Fitting a nanobody to an ester cyclase from Rhizobium meliloti

This site on the Rhizobium meliloti ester cyclase posed a problem of mixed chemistry. Aromatic and aliphatic side chains lay among polar groups and an exposed loop, so a binder had to cover greasy surface without stranding hydrogen-bonding partners. All structures and binding effects here are model predictions, and experiments might show otherwise.

The target sequence: MSADAAKAVIRRFYTELFRDLASAEECISPDYVDHNNADAGHGPNVLRSHVAALLHTFPDFTIEIEDILAEGDRVVTRVSGRGTHAGTWMQIEPTGSVIHVKGINIDRVSNGRIVEH

The starting nanobody: QVQLQESGGGLVQAGGSLRLSCAASGNNVSWFDNGWYRQAPGKEREFVAGIEWRVDHLADSVKGRFTISRDNAKNTVYLQMNSLKPEDTAVYYCAASINSAANMYWGQGTQVTVSS

Backbone model:
């Protein structure tokens, strides 16, 4: 798979992740592993649970790709995110605070799907 | 079964700093959201700080003074407490939850005492 093809998969994934989870799930392999949550199982179910929880806390959460690089089958993506605390989280009532996050993700793509995060 | 163990409490002068640690062990601990709560004598337990994925949640009373971080490799959450005040004196409890609201796991607590 070319670096450009791998980047396209990753760009679609992060573009859809908090907008249309079903579309984002099409980008990930049934064997998908998230190393940040390795004991949670594999495949789209790991992702679905985390996105649902985050969108409960921050229903307006959005993410933007700030930079994207690829080498071989690995894609490095620098992202920024924003949301408003409007859902109850760990027994804390919503505060209305605006939050900002930044992150760097490394993903491996195989056969047009993300297999590793 | 999840177990949480706090450490790092103690006696410190006002204006000082402490770093609390909460180590998690058991099944599915990498899924957990984590938080710190505190309870002063005669008061209800109150939220201090928490971490949801990459998002830090901070009580207004500690913003700018406390920070929370997580080491996923060690399943350990840290609370860095700077510019401590006597009103920060409390037993500090580590908390964890998979569903953020339903079932919370609690540590045994660590005492923080801030003298004037």
């Amino acid at each position: 798979m070319s670096a450009d093809a791998a980047k396209a998969v990753i760009r679609r994934f992060y573009t859809e992740l908090f907008r249309d989870l079903a579309s984002a799930e099409e980008c990930i392999s049934p064997d998908y592993v998230d190393h940040n949550n390795a004991d949670a199982g594999h495949g789209p179910n790991v992702l679905r649970s985390h996105v649902a929880a985050l969108l409960h806390t921050f229903p307006d959460f959005t993410i933007e790709i700030e930079d994207i690089l690829a080498e071989g089958d690995r894609v490095v993506t620098r992202v920024s995110g924003r949301g408003t605390h409007a859902g109850t989280w760990m027994q804390i009532e919503p505060t209305g605070s605006v939050i900002h996050v930044k992150g760097i993700n490394i993903d491996r793509v195989s056969n047009g799907r993300i297999v590793e995060h | 079964q999840v177990q949480l163990q706090e450490s790092g409490g103690g006696l410190v002068q006002a204006g000082g700093s402490l770093r609390l640690s909460c180590a998690a062990s058991g099944n599915n601990v990498s899924w957990f959201d984590n938080g710190w709560y505190r309870q002063a004598p005669g008061k209800e337990r109150e939220f201090v700080a928490g971490i949801e994925w990459r998002v830090d949640h901070l009580a207004d009373s500690v913003k700018g003074r406390f920070t929370i971080s997580r080491d996923n490799a060690k399943n350990t959450v840290y609370l860095q407490m700077n510019s401590l005040k006597p009103e920060d004196t409390a037993v500090y409890y580590c908390a964890a939850s998979i569903n953020s609201a339903a079932n919370m796991y609690w540590g045994q607590g660590t005492q923080v005492t801030v003298s004037s």

Numbering runs sequentially along each chain, without an antibody scheme. In the starting model, the binder's CDR2 lay against target L54, T57, F58 and their neighbors, while CDR1 reached target D39 and A40. All three CDRs and some framework residues gathered around the target loop bearing W89 and M90. Each variant was built on the running best and compared with it, and all mutations are the binder's.

Applied to the starting binder, E52D was predicted to be very detrimental to binding. This CDR2 glutamate had packed on target L54, T57 and W89 and hydrogen-bonded to the last two. The variant could not be placed reliably. Aspartate keeps the charge but is one methylene shorter, so reach and packing probably mattered.

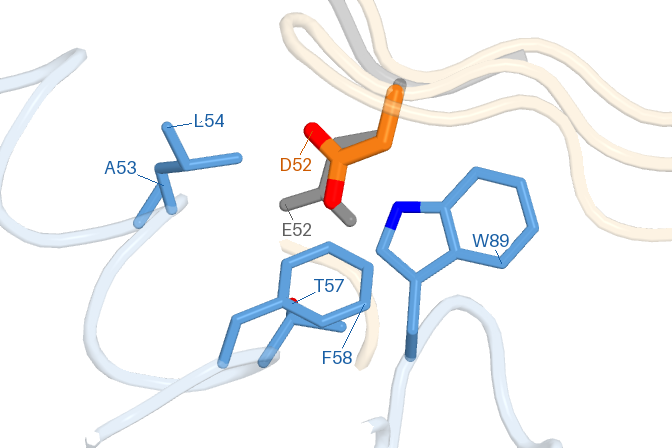
E52D overlaid on the earlier pose near target L54, T57 and W89, with the old side chain gray, the new one orange and target residues blue. Each close-up shows one of several predicted models, with close polar atoms joined by dashes; only those that persist from model to model count as bonds in the text.

Carrying R54H, the binder was expected to attach less firmly. The CDR2 arginine had hydrogen-bonded to target N105, which the shorter histidine might not reach, though its position was too uncertain to tell.

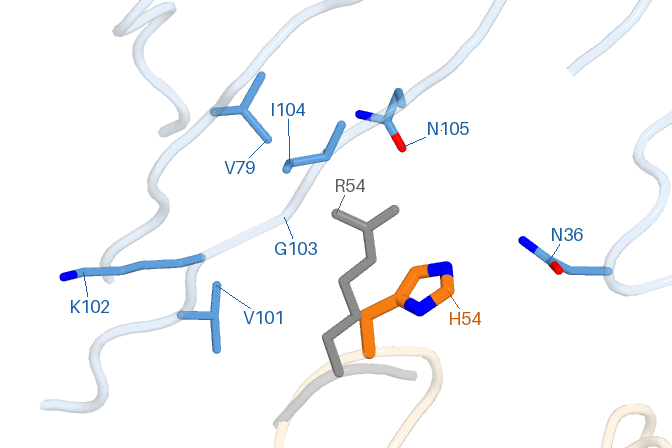
R54H beside target V101, G103 and N105.

As a result of S100R, predicted affinity decreased. This CDR3 serine had packed on target W89 and made a backbone-to-backbone hydrogen bond with target M90. No dependable pose emerged with arginine, whose bulk may have interfered where the two main chains met.

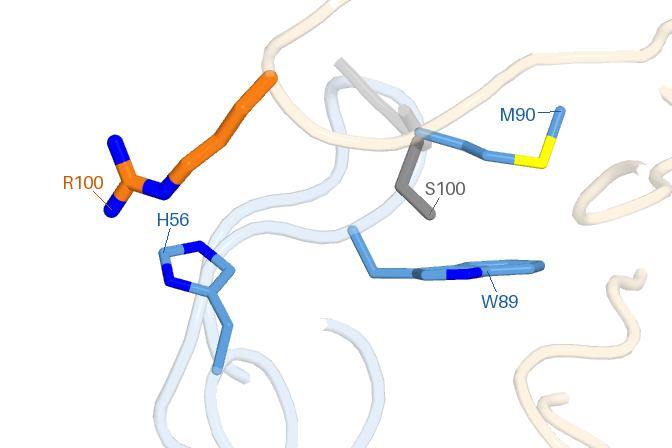
S100R on the earlier pose, near target H56, W89 and M90.

D33L+E52D was predicted to harm binding severely, and left the docking unresolved. Binder D33, in CDR1, had hydrogen-bonded to target W89 and packed on it and M90. Leucine cannot make that bond, but E52D alone had already cost heavily, so D33L could not be judged separately.

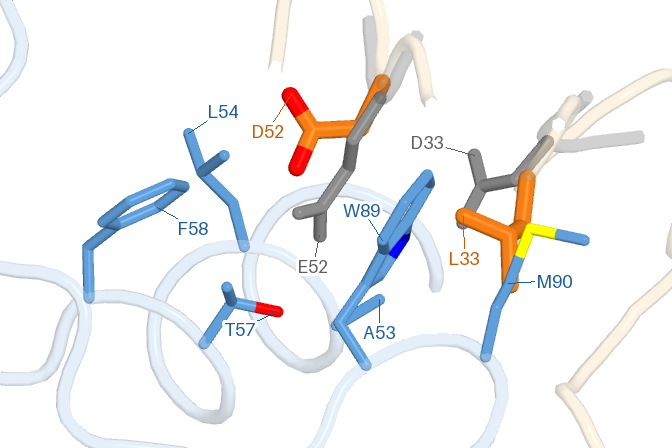
D33L+E52D on the earlier pose, facing target T57, W89 and M90.

With A95L, the modelled binder attached much less firmly. The alanine, at the base of CDR3, had only grazed target M90, and the leucine variant had no trustworthy placement. So faint a contact explained little, but leucine may have crowded the loop's foundation.

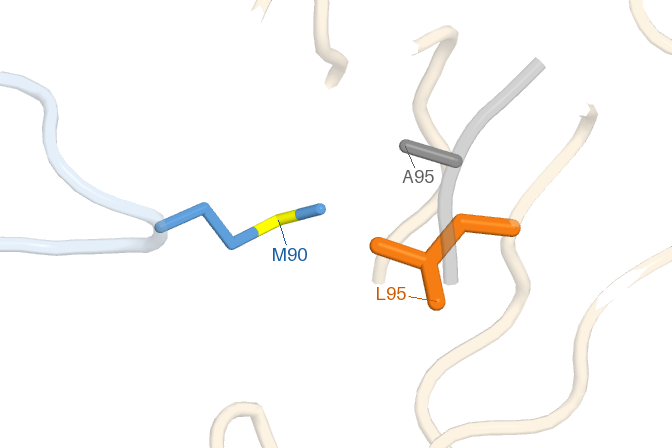
A95L next to target M90.

I51A lowered the computed affinity and made the pose uncertain. This CDR2 isoleucine had scarcely met target W89, so lost contact was an unlikely cause. The position usually faces the nanobody core, where its shape may have supported the loop.

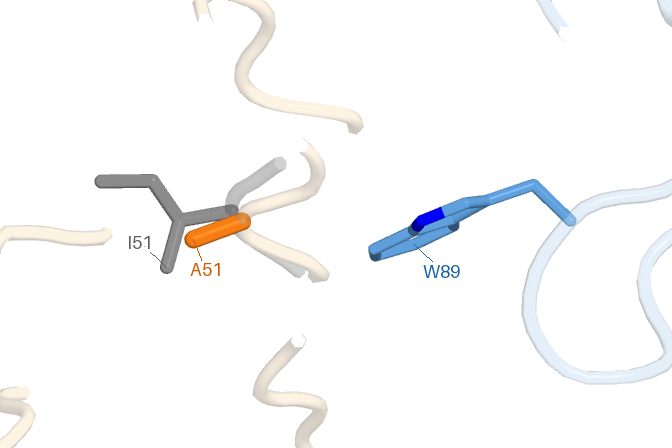
I51A on the earlier pose, with target W89.

In this binder, W31Y+I51Y was predicted to be detrimental. The CDR1 tryptophan had packed on target A40, V46 and H50, while binder I51 was marginal to the interface. A smaller ring at 31 or a bulkier one at 51 could have been responsible, and no reliable complex was available to distinguish them.

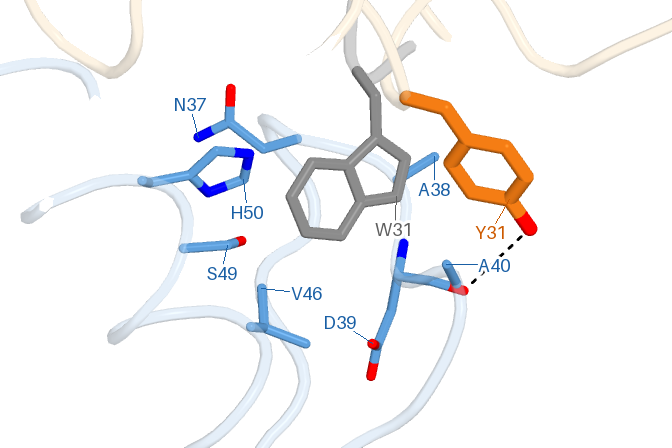
The W31Y mutation of W31Y+I51Y, near target A40, V46 and H50.

Bearing N27H+I51M, the nanobody was expected to hold the target less firmly. Binder N27, in CDR1, had only brushed target D39, as I51 had W89, and the new arrangement was unclear. The contacts offered no explanation, although every variant replacing I51 had lost ground.

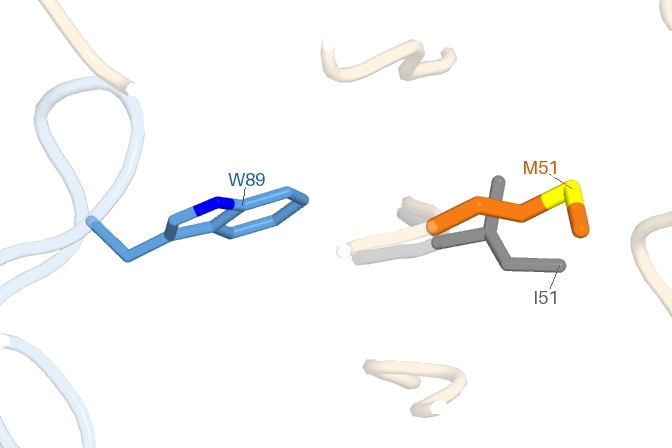
The I51M mutation of N27H+I51M, with target W89.

Following E52L, predicted affinity fell, and the binder had no well-defined position. Leucine could offer hydrocarbon to target L54 and W89 but no hydrogen bond to T57 or W89. Since aspartate had fared worse still, the site seemed to favor glutamate's combination of a nonpolar stem and a polar tip.

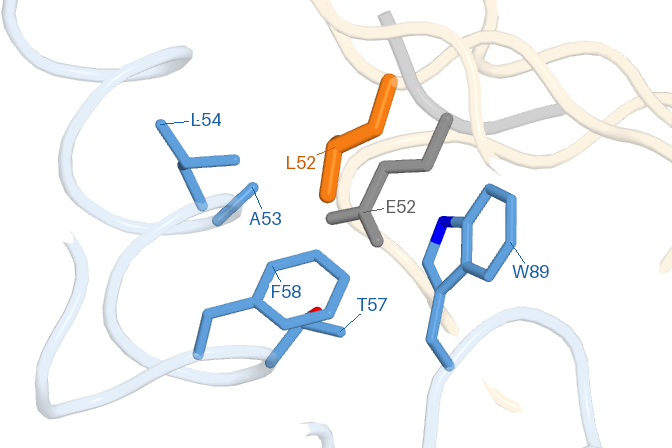
E52L among target L54, T57, F58 and W89.

W31L+E52L was computed to be unfavorable for binding. It removed both the broad ring against target A40, V46 and H50 and the carboxylate facing T57 and W89, leaving an ambiguous pose. E52L had been harmful alone, so this said little about W31L.

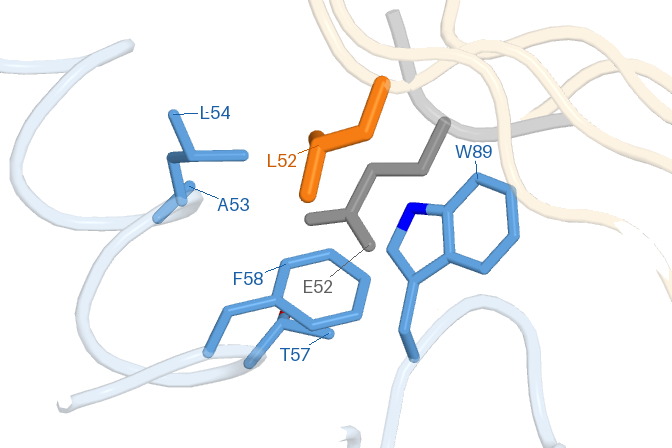
The E52L mutation of W31L+E52L, near target L54, T57 and W89.

Carrying R54N, the binder was predicted to attach far less firmly. The arginine's bond to target N105 had no identifiable replacement, because the docking was unsettled. Like histidine, asparagine is shorter and polar, and it probably offered neither the reach to N105 nor enough nonpolar surface to compensate.

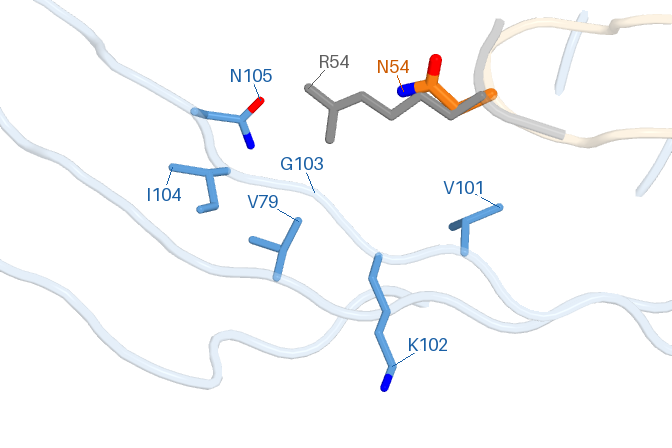
R54N on the earlier pose, near target V101, G103 and N105.

As a result of H57R, modelled affinity declined. The CDR2 histidine had nestled against target F58, H85 and W89, whereas the arginine variant found no convincing fit. A compact ring may have suited that aromatic cluster better than a long, charged chain.

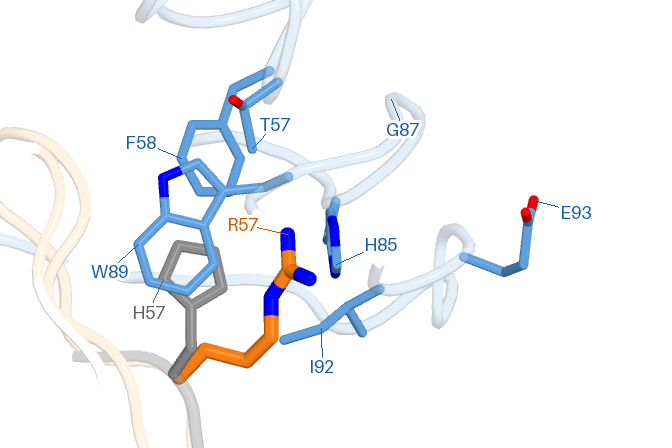
H57R on the earlier pose, by target F58, H85 and W89.

Applied to the starting binder, S100G was predicted to be beneficial. Glycine gave up the serine's packing on target W89 but kept the backbone hydrogen bond with M90. Binder N99 gained a hydrogen bond to target S49 and packing on A53, and framework Y37 gained packing on target I92. Removing the side chain apparently let CDR3 settle closer, consistent with the penalty for arginine. This variant became the running best.

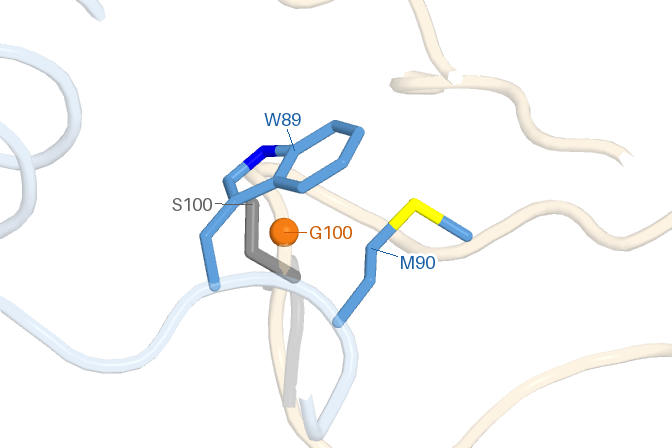
S100G beside target W89 and M90.

With A95D+N99Y added, the binder was expected to attach much less firmly. Aspartate put a charge where alanine had grazed target M90, and tyrosine replaced the amide that had just engaged target S49 and A53. Either could have disturbed CDR3, and the pose was too doubtful to apportion blame.

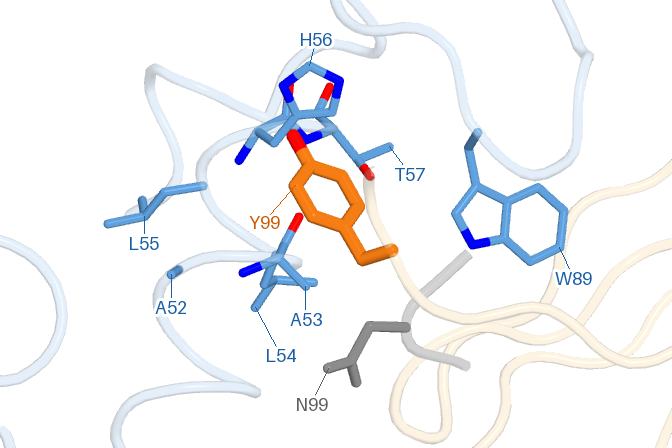
The N99Y mutation of A95D+N99Y on the earlier pose, near target A53, H56 and T57.

G50Y caused a large drop in predicted affinity. This glycine, at the start of CDR2, had lain just within reach of target W89. No credible complex formed with tyrosine, suggesting that the absent side chain had left room for the target's indole.

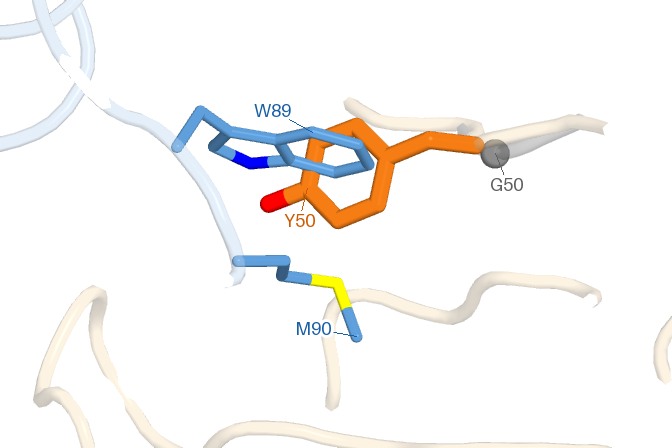
G50Y on the earlier pose, facing target W89 and M90.

On the running best, V55I+S97N was predicted to be detrimental. In CDR2, isoleucine packed on target F58, I99 and V101 just as valine had, and in CDR3, asparagine retained serine's contact with target M90. Binder D33 gained packing on M90, but binder R54 lost its packing on target V101, and the hydrogen bonds from binder E52 to W89 and binder N99 to S49 disappeared. The larger side chains found no new partners and may have displaced their neighbors.

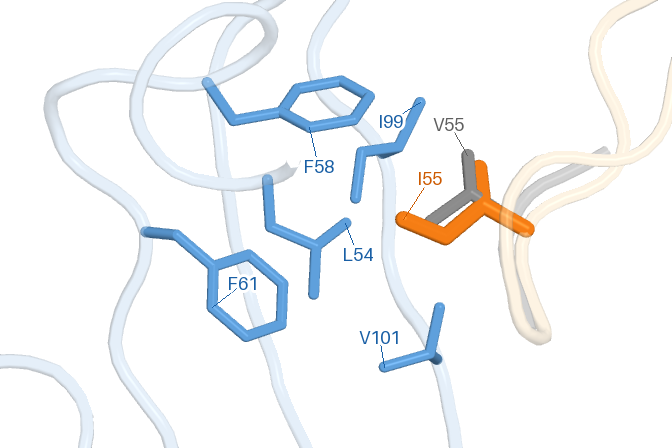
The V55I mutation of V55I+S97N, against target F58, I99 and V101.

Carrying N28T+R54F, the binder was predicted to attach far more firmly. In CDR1, threonine packed on target D39, which the asparagine had by then only skimmed. Binder R54 had packed on target V101 and bonded to N105, whereas phenylalanine gave up that bond and packed on target F18, L54, F61 and V101. Neighboring binder W53 left target F61 and gained F18, L47 and V51. Binder Y37 lost its packing on I92, and binder E52 its bond to W89.

Filling a hydrophobic pocket plausibly outweighed those losses, and would explain why polar histidine and asparagine had not served at 54. Neither mutation was tested alone, however, so the credit belonged to the pair. This became the running best.

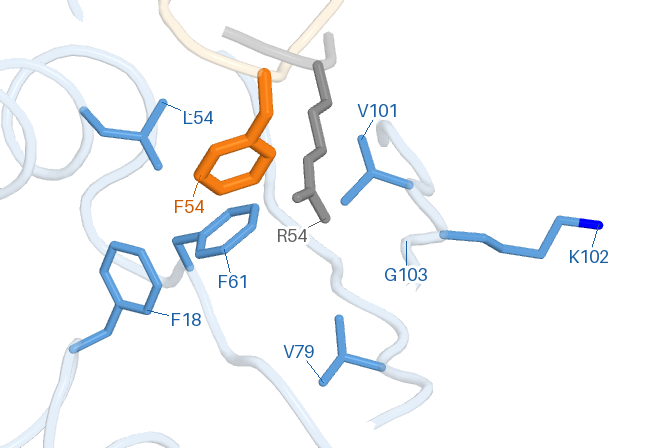
The R54F mutation of N28T+R54F, among target F18, L54, F61 and V101.

As a result of H57F+G100V, computed affinity fell sharply, with no secure pose. Binder H57 had packed on target F58 and W89, and G100 had bonded to the backbone of M90. Phenylalanine might suit aromatic neighbors, while branched valine could obstruct the close backbone approach. That fitted the other results at 100, but neither mutation was isolated.

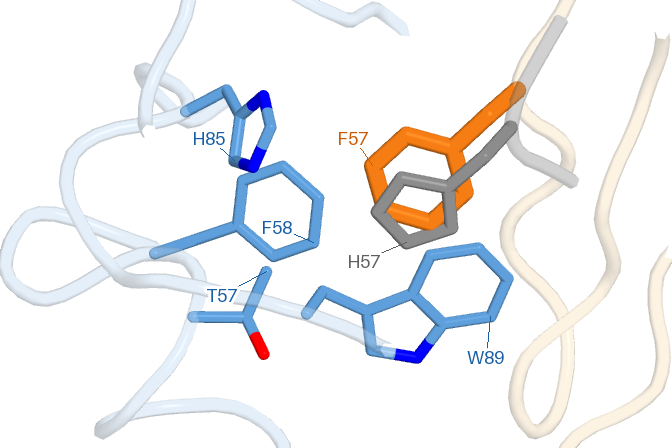
The H57F mutation of H57F+G100V, near target F58, H85 and W89.

G35W+E52L was predicted to be strongly detrimental, and its placement was indeterminate. Tryptophan introduced great bulk where a CDR1 glycine had only just met target M90. Leucine replaced the glutamate that still packed on target L54, T57 and W89 and bonded to T57. E52L had hurt an earlier design, and crowding at 35 may have compounded it.

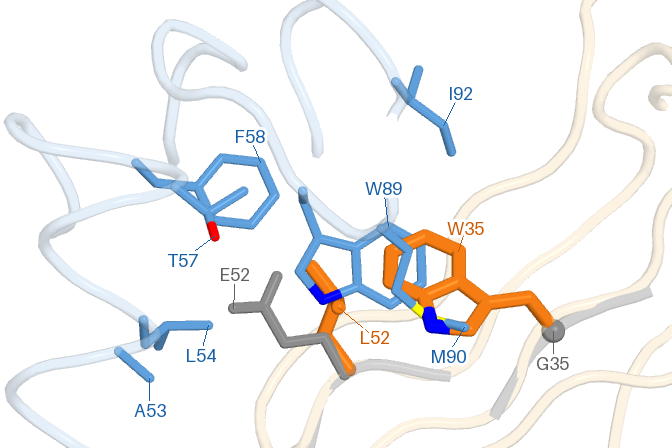
G35W+E52L on the earlier pose, around target T57, W89 and M90.

The best design overall carried N28T+R54F+S100G. It was predicted to bind far better than the start, with a confidently modelled interface.

Its sequence: QVQLQESGGGLVQAGGSLRLSCAASGNTVSWFDNGWYRQAPGKEREFVAGIEWFVDHLADSVKGRFTISRDNAKNTVYLQMNSLKPEDTAVYYCAASINGAANMYWGQGTQVTVSS

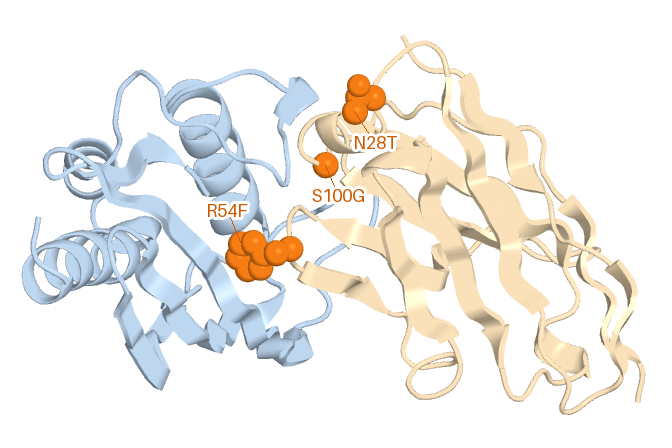
The final complex, with the target pale blue, the binder pale orange and the side chains changed from the start as orange spheres.

For this target, the predictions favored a hydrophobic CDR2 tip, with binder W53 and F54 against the patch around target F18 and L54, and V55 against target F58, I99 and V101. Beside it they favored glutamate at 52, long enough to pack and still hydrogen-bond to target T57, and histidine over arginine at 57. In CDR1, the favored design kept W31 on target A40 and had T28 on D39, though neither was tested alone.

Around target W89 and M90, the predictions favored clearance and well-placed polar groups. Binder G100 and Y37 bonded to the M90 backbone, D33 bonded to W89, and nearby binder N99 reached target S49. They disfavored shortening E52 or removing its carboxylate, putting short polar residues at 54, replacing I51, and adding bulk at 50, 95, 100 and possibly 35, where small residues probably left the room this target's loop needed.